Sequence edits in an antibody Fv modeled against a YlbF family regulator

The target was a YlbF family regulator from Oscillospiraceae.

Target sequence: MSDYIDILLTALEDELFPSLGKDYFLSLQQANDALTALSATLTDQQRALLDSYEDASAAAGSAYQDAYARRAFLLAREVYR

Starting Fv, numbered sequentially along each chain: VH: QVQLVQSGAEVKKPGASVKVSCKASGYTLTNYAISWVRQAPGQGLEWMGWINPYRGTTNYAQKLQGRVTMTTDTSTSTAYMELRSLRSDDTAVYYCARSERNSLFLTDLWGRGTLVTVSS VL: DIQMTQSPSSVSASVGDRVTITCRASQGIRNYLAWYQQKPGKAPKLLIYAAFLLQSGVPSRFSGSGSGTDFTLTISSLQPEDFATYYCQQLYSRPWTFGGGTKVEIK

Backbone model:
Amino acid sequence: MSDYIDILLTALEDELFPSLGKDYFLSLQQANDALTALSATLTDQQRALLDSYEDASAAAGSAYQDAYARRAFLLAREVYR
Amino acid sequence: QVQLVQSGAEVKKPGASVKVSCKASGYTLTNYAISWVRQAPGQGLEWMGWINPYRGTTNYAQKLQGRVTMTTDTSTSTAYMELRSLRSDDTAVYYCARSERNSLFLTDLWGRGTLVTVSS
Amino acid sequence: DIQMTQSPSSVSASVGDRVTITCRASQGIRNYLAWYQQKPGKAPKLLIYAAFLLQSGVPSRFSGSGSGTDFTLTISSLQPEDFATYYCQQLYSRPWTFGGGTKVEIK
């Protein structure tokens, strides 16, 4: 069974998604459009390398976000103890 | 190549269970969420549930709670959806779809669908 | 659960026509709405996300608008390849419900 911080982080994800504003989505679209434009100029081999980079970058981002959120909960616990 | 490859069509009797697989190819399964969506013949799309492979957490549509289980096997990069106590109105094409955990409306990668037919 | 009411259920139109499809949510969903196109025997294809953002590779004749409860998909000049069924989906609160669909067919 996950520890209580994992339960809180799961609940936070449900609240975070509805709270994201238009600035987040516009930035996401800019990145997606740039990636699509870049991909259209690449050879098949270069596209495969880009896909691999994007996959590794996403994995690092997810790990960072989880670690950051966990540390934030721990800090808040200390402040409001 | 980035794709979702689903298992083949199945025919089941009422009361049985079905387990549909969805293999992620060309990307790391735990980087993304997987949704399961079904479509009865001639009908619209119905969201069934969602799994976050990174946390192992799930959320199911209320009408299916208790009958559905969504799992992943990261060693084979495969997501599974099991539907139990099948009824004739469970006849549908079942899709898996990938989305970003942080931007779930970028569901631009779908499996081809798996037809499950439930008949007496 | 958030109910998504899509209208019309079908529309007959000619190539070149402007087609407007609406989707109404039973409660506010901000801009957390997607539009999909589906052709027979195929998986849905994402057209619009965040209510108004065009997915890469989708023709500019498609546009989305609205926020809160009332949303619109517009095809400015219908093309032969646009005859399909269109669905909205809210992504604000799970379960992420779909609208009932709008079939666009040749007049």

All structures and binding effects below were predicted by computation, not measured.

The first mutant combined heavy-chain A33Y/Y54R with light-chain A50Y. The original residues had no assignable contacts, because the starting Fv could not be placed reliably on the target. The edits were predicted to improve binding greatly, and the mutant became the parent sequence. Heavy-chain Y33 (CDR-H1) hydrogen-bonded to target D14 and lay against F17, while heavy-chain R54 (CDR-H2) formed salt bridges with target E13 and D66. Light-chain Y50 (CDR-L2) bonded to the target K22 backbone and touched F25. Charge pairing and aromatic packing probably helped, although no edit was isolated.

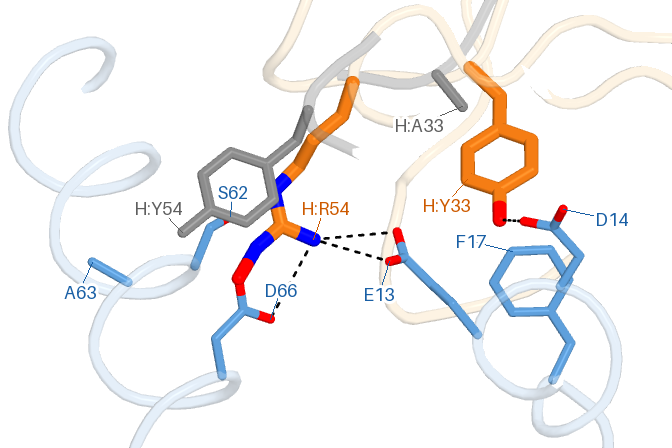
Heavy-chain A33Y/Y54R, with old side chains in gray, new ones in orange and target residues, including E13, D14, F17 and D66, in blue. In every panel, a dashed line is a polar contact in that particular model; some don't hold up in repeat predictions, and the text doesn't count them.

Heavy-chain Y27F was next combined with light-chain Y32F/Y49N. Heavy-chain Y27 had grazed target D55. Light-chain Y32 had touched target P18 and F25 and bonded to the L20 backbone, and light-chain framework residue Y49 had rested against target F25 and Q29. The mutant underperformed in silico and was dropped. Light-chain F32 kept its packing but lacked the hydrogen-bonding hydroxyl, and light-chain N49 traded packing for a bond to target Q29. Either loss may have mattered.

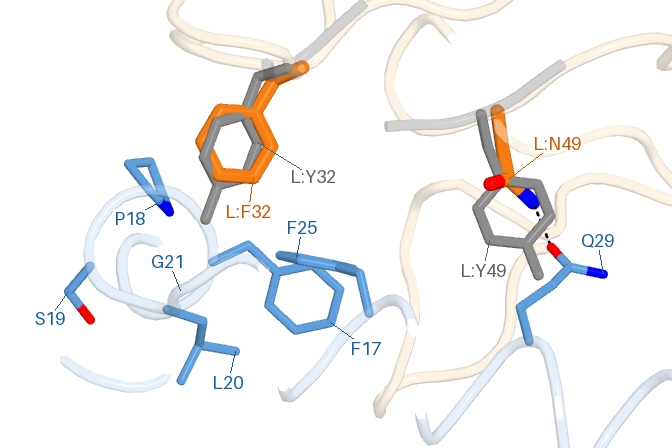
Light-chain Y32F/Y49N with target F17, P18, L20, F25 and Q29.

Heavy-chain N31K/F105V was paired with light-chain Y92R. Heavy-chain N31 had bonded to the backbone and side chain of target D55, while heavy-chain F105 and light-chain Y92 had contacted target F25 and P18, respectively. This mutant was expected to be a much weaker binder. Heavy-chain K31 formed a salt bridge with target D55, which apparently could not offset the lost hydrogen bonds and aromatic packing.

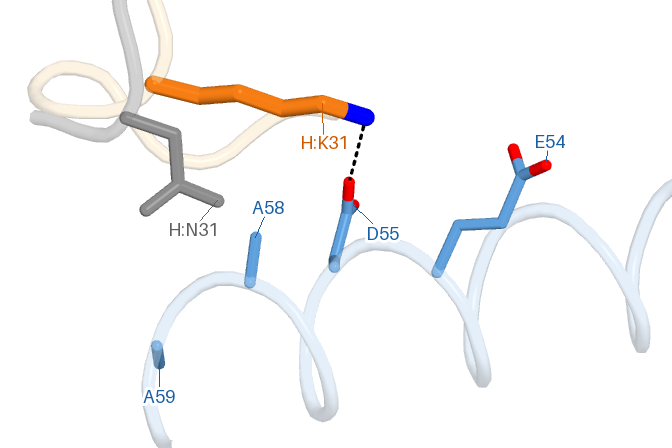
Heavy-chain N31K beside target E54, D55, A58 and A59.

Heavy-chain R54Y with light-chain Y50R replaced the arginine that bridged target E13 and D66 and the tyrosine that met target K22 and F25. The pair was predicted to impair binding severely. The Fv again had no reliable placement, so contacts could not be compared. Removing a positive charge near target acids and adding one near target K22 were both plausible causes.

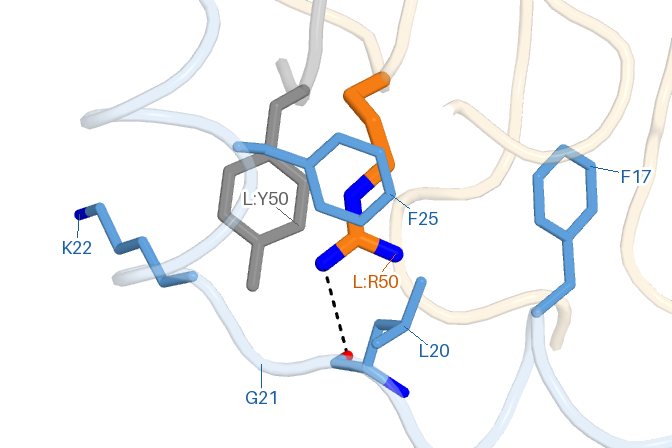
Light-chain Y50R with target F17, K22 and F25.

Light-chain R94H altered a CDR-L3 arginine that formed a salt bridge with target E15. Predicted binding was essentially unchanged, and the parent sequence was kept. The histidine made no persistent contact, while heavy-chain R101 gained a hydrogen bond to target S62. The salt bridge therefore seemed dispensable.

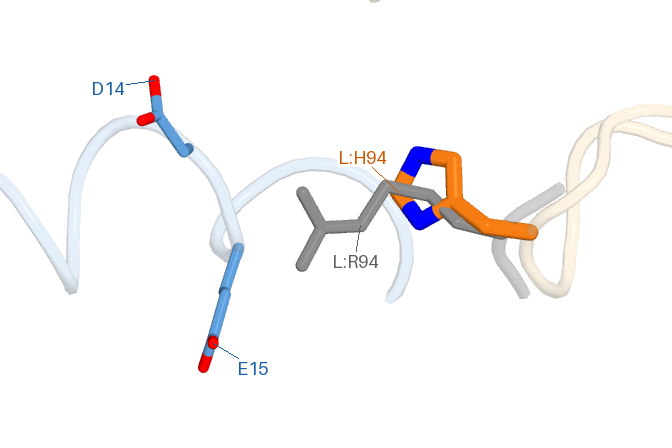
Light-chain R94H near target D14 and E15.

Heavy-chain Y33K/R54K with light-chain Y50A changed the residues that engaged target D14 and F17, E13 and D66, and K22 and F25, respectively. The mutant roughly matched the parent sequence in silico and was not adopted. Heavy-chain K33 and K54 formed salt bridges with target D14 and D66, and light-chain A50 still touched target F25. Lysines appeared to suit the acidic patch and may have offset lost light-chain contacts.

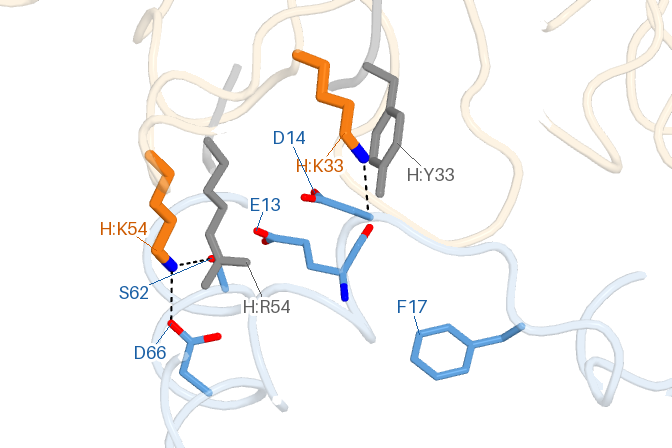
Heavy-chain Y33K/R54K with target E13, D14, S62 and D66.

Light-chain Y49S/L54F/Y92F replaced a tyrosine lying against target F25 and Q29, a leucine whose backbone bonded to target Q29, and a tyrosine touching target P18. Binding was predicted to be strongly impaired. The serine had no lasting contact, and the phenylalanines only brushed target Q29 and P18. Looser light-chain packing was a likely cause, though heavy-chain bonds to target D14 also disappeared.

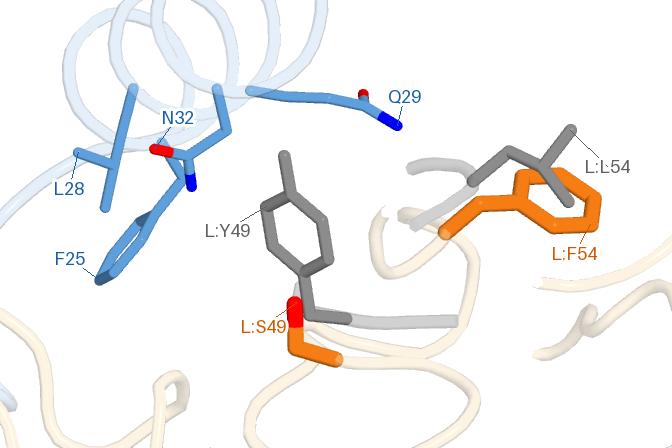
Light-chain Y49S/L54F with target F25, L28, Q29 and N32.

Heavy-chain Y33R/S103A was tested with light-chain S56L. Heavy-chain Y33 had contacted target D14 and F17, and heavy-chain S103 target Y24. Light-chain S56 had hydrogen-bonded to target N32 and D33 and touched T36. A weaker binder was expected from these edits. Heavy-chain R33 paired with target E13, heavy-chain A103 met target F17, and light-chain L56 kept only the contact with target T36. Lost hydrogen bonds around target D14 and D33 may have outweighed the new salt bridge.

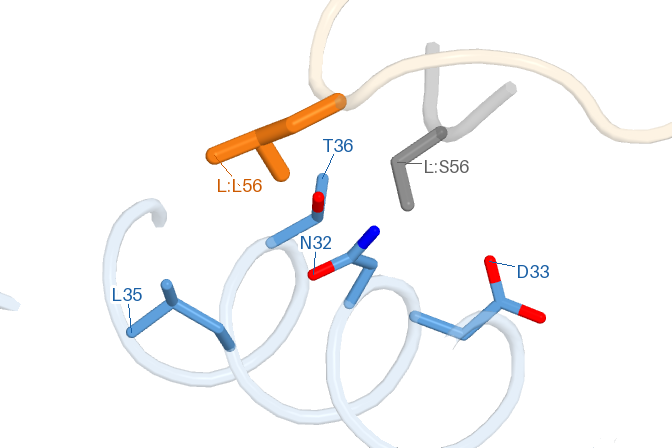
Light-chain S56L beside target N32, D33 and T36.

Light-chain Y49L/S56A again changed the tyrosine on target F25 and Q29 and the serine bonded to target N32 and D33. This mutant underperformed by a wide margin in silico. The leucine scarcely reached target F25 and L28, and the alanine touched target N32 without hydrogen bonding. Aliphatic side chains seemed poor substitutes for the ring, the serine hydroxyl or both.

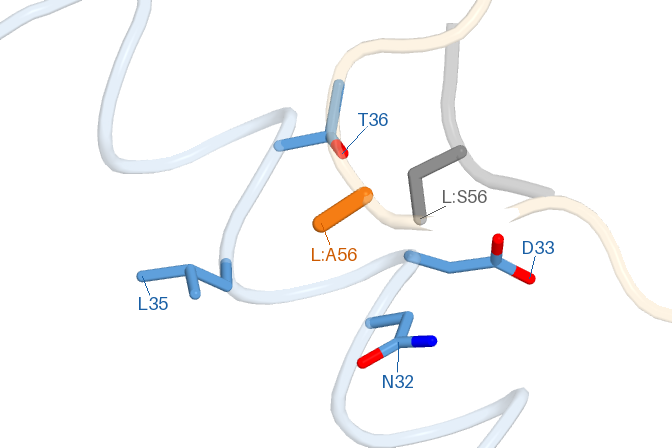
Light-chain S56A with target N32, D33 and T36.

Light-chain L54S replaced the CDR-L2 leucine whose backbone bonded to target Q29. No appreciable change in binding was predicted, so the parent sequence stood. Serine preserved the bond, consistent with a main-chain contact that did not require the leucine side chain.

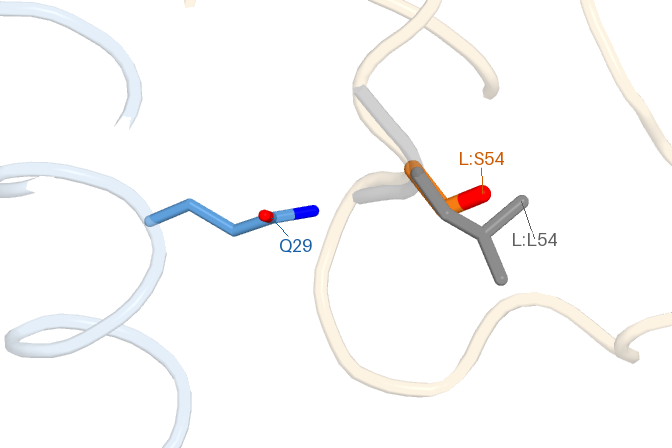
Light-chain L54S next to target Q29.

Light-chain L53F enlarged the neighboring leucine, which sat against target F25 and Q29. The edit was predicted to impair binding. Phenylalanine kept both contacts and added target L26, but heavy-chain Y33, W50 and N52 lost interactions with target D14. The larger ring may have shifted the Fv at the expense of the heavy-chain fit.

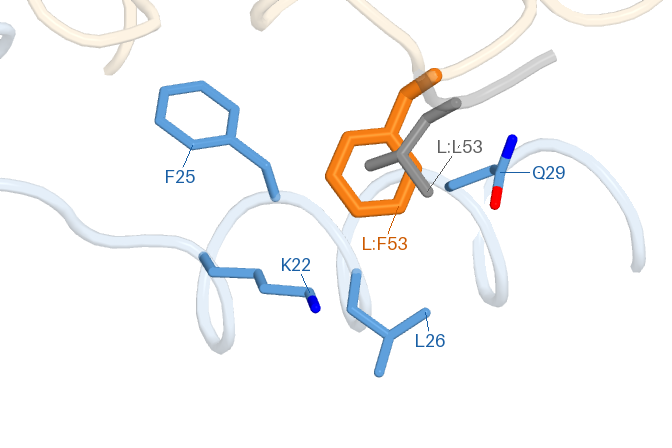
Light-chain L53F among target K22, F25, L26 and Q29.

Heavy-chain E100Q was combined with light-chain P95S. The CDR-H3 glutamate had only grazed target F17, and the CDR-L3 proline had no stable target contact. The mutant outperformed the parent sequence in silico and replaced it. Neither new residue engaged the target consistently, although light-chain S56 gained a bond to target T36 and light-chain Y92 reached target L16. Direct contacts did not explain the gain; removing a negative charge near an acidic target was one possibility.

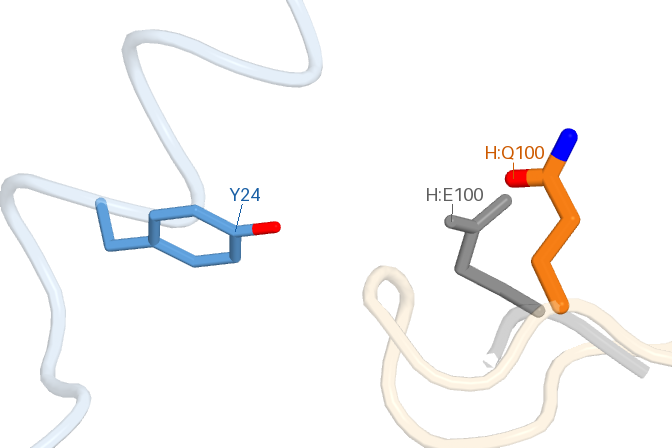
Heavy-chain E100Q with target Y24.

Heavy-chain L104P changed a CDR-H3 leucine that contacted target F25. This mutant was expected to be a stronger binder and became the parent sequence. The proline lay against target F17, heavy-chain F105 gained contacts with target F17 and F25, and heavy-chain L106 reached target L28, while light-chain contacts with target L16 lapsed. Proline restricts the backbone and may have shaped the loop to fit this hydrophobic surface.

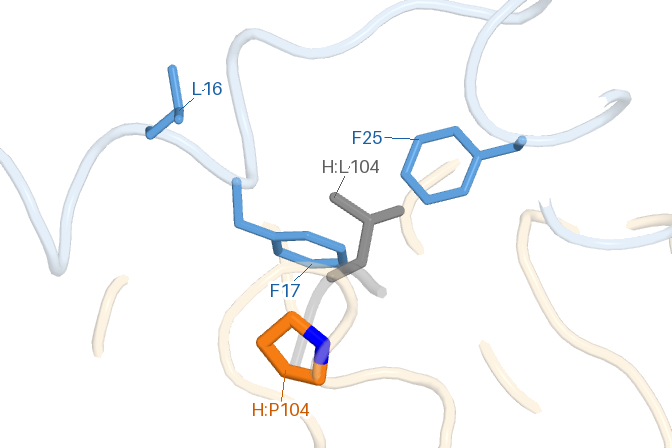
Heavy-chain L104P beside target L16, F17 and F25.

Light-chain Y50A/R94F replaced the tyrosine on target K22 and F25 and an arginine that now only skirted target D14 and E15. In silico, the mutant underperformed. Alanine retained only the contact with target F25, and phenylalanine lay against target D14 and E15. Because light-chain Y50A had been tolerated alongside the heavy-chain lysines, the cost may have come from its now uncompensated loss of target K22, from a nonpolar ring against acids, or from both.

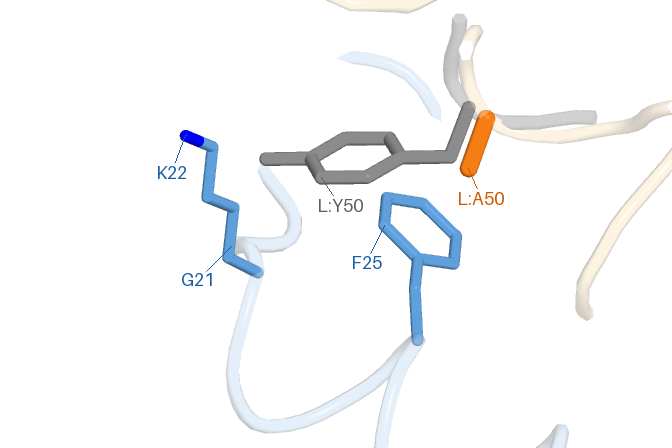
Light-chain Y50A with target G21, K22 and F25.

Heavy-chain I34L altered a CDR-H1 residue with no sustained target contact. The edit was predicted to be about neutral and was not retained. Heavy-chain R54 lost a bond to the target S62 backbone, but the leucine itself stayed off the target, which probably limited its effect.

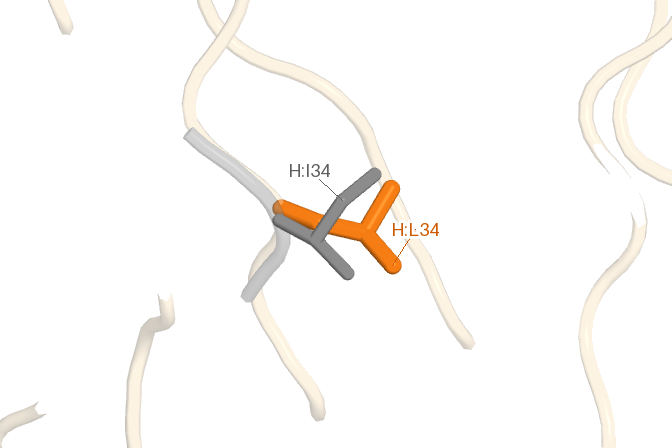
Heavy-chain I34L, with no target residue near enough to be drawn.

The best design carried heavy-chain A33Y/Y54R/E100Q/L104P and light-chain A50Y/P95S. It far outperformed the starting Fv in silico, and its interface was modeled with confidence.

Final Fv: VH: QVQLVQSGAEVKKPGASVKVSCKASGYTLTNYYISWVRQAPGQGLEWMGWINPRRGTTNYAQKLQGRVTMTTDTSTSTAYMELRSLRSDDTAVYYCARSQRNSPFLTDLWGRGTLVTVSS VL: DIQMTQSPSSVSASVGDRVTITCRASQGIRNYLAWYQQKPGKAPKLLIYYAFLLQSGVPSRFSGSGSGTDFTLTISSLQPEDFATYYCQQLYSRSWTFGGGTKVEIK

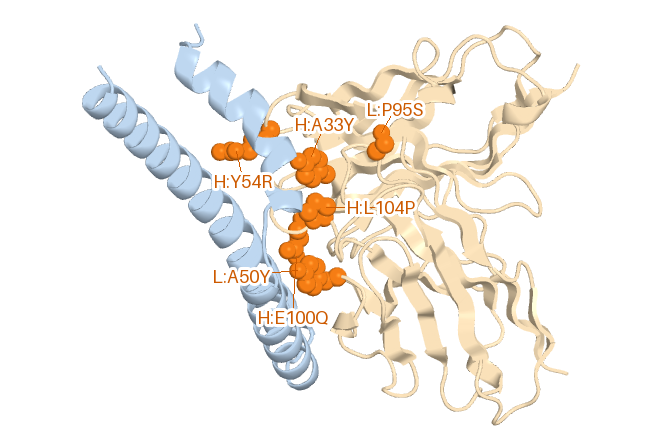
The final complex, with the target in pale blue, the Fv in pale orange and side chains differing from the start as orange spheres.

Overall, the predictions favored positive charges and hydrogen-bond donors facing target E13, D14 and D66, supplied by heavy-chain R54, R55 and R101 together with Y33, N52 and T57. Lysines at heavy-chain 33 and 54 were tolerated in combination. Target D55 was served by the neutral donors of heavy-chain T28 and N31. The hydrophobic surface around target F17, P18, F25 and L28 suited heavy-chain P104, F105 and L106, along with light-chain L53 and tyrosines at light-chain 32, 50 and 92. Light-chain Y49 covered target Q29, and the small hydroxyl side chain of light-chain S56 matched target D33 and T36.

The predictions disfavored phenylalanine at light-chain 53. On the less direct evidence of combined edits, they also argued against losing the charge at heavy-chain 54, the ring at light-chain 49 or the hydroxyl at light-chain 56, and against arginine in place of the tyrosines at light-chain 50 and 92.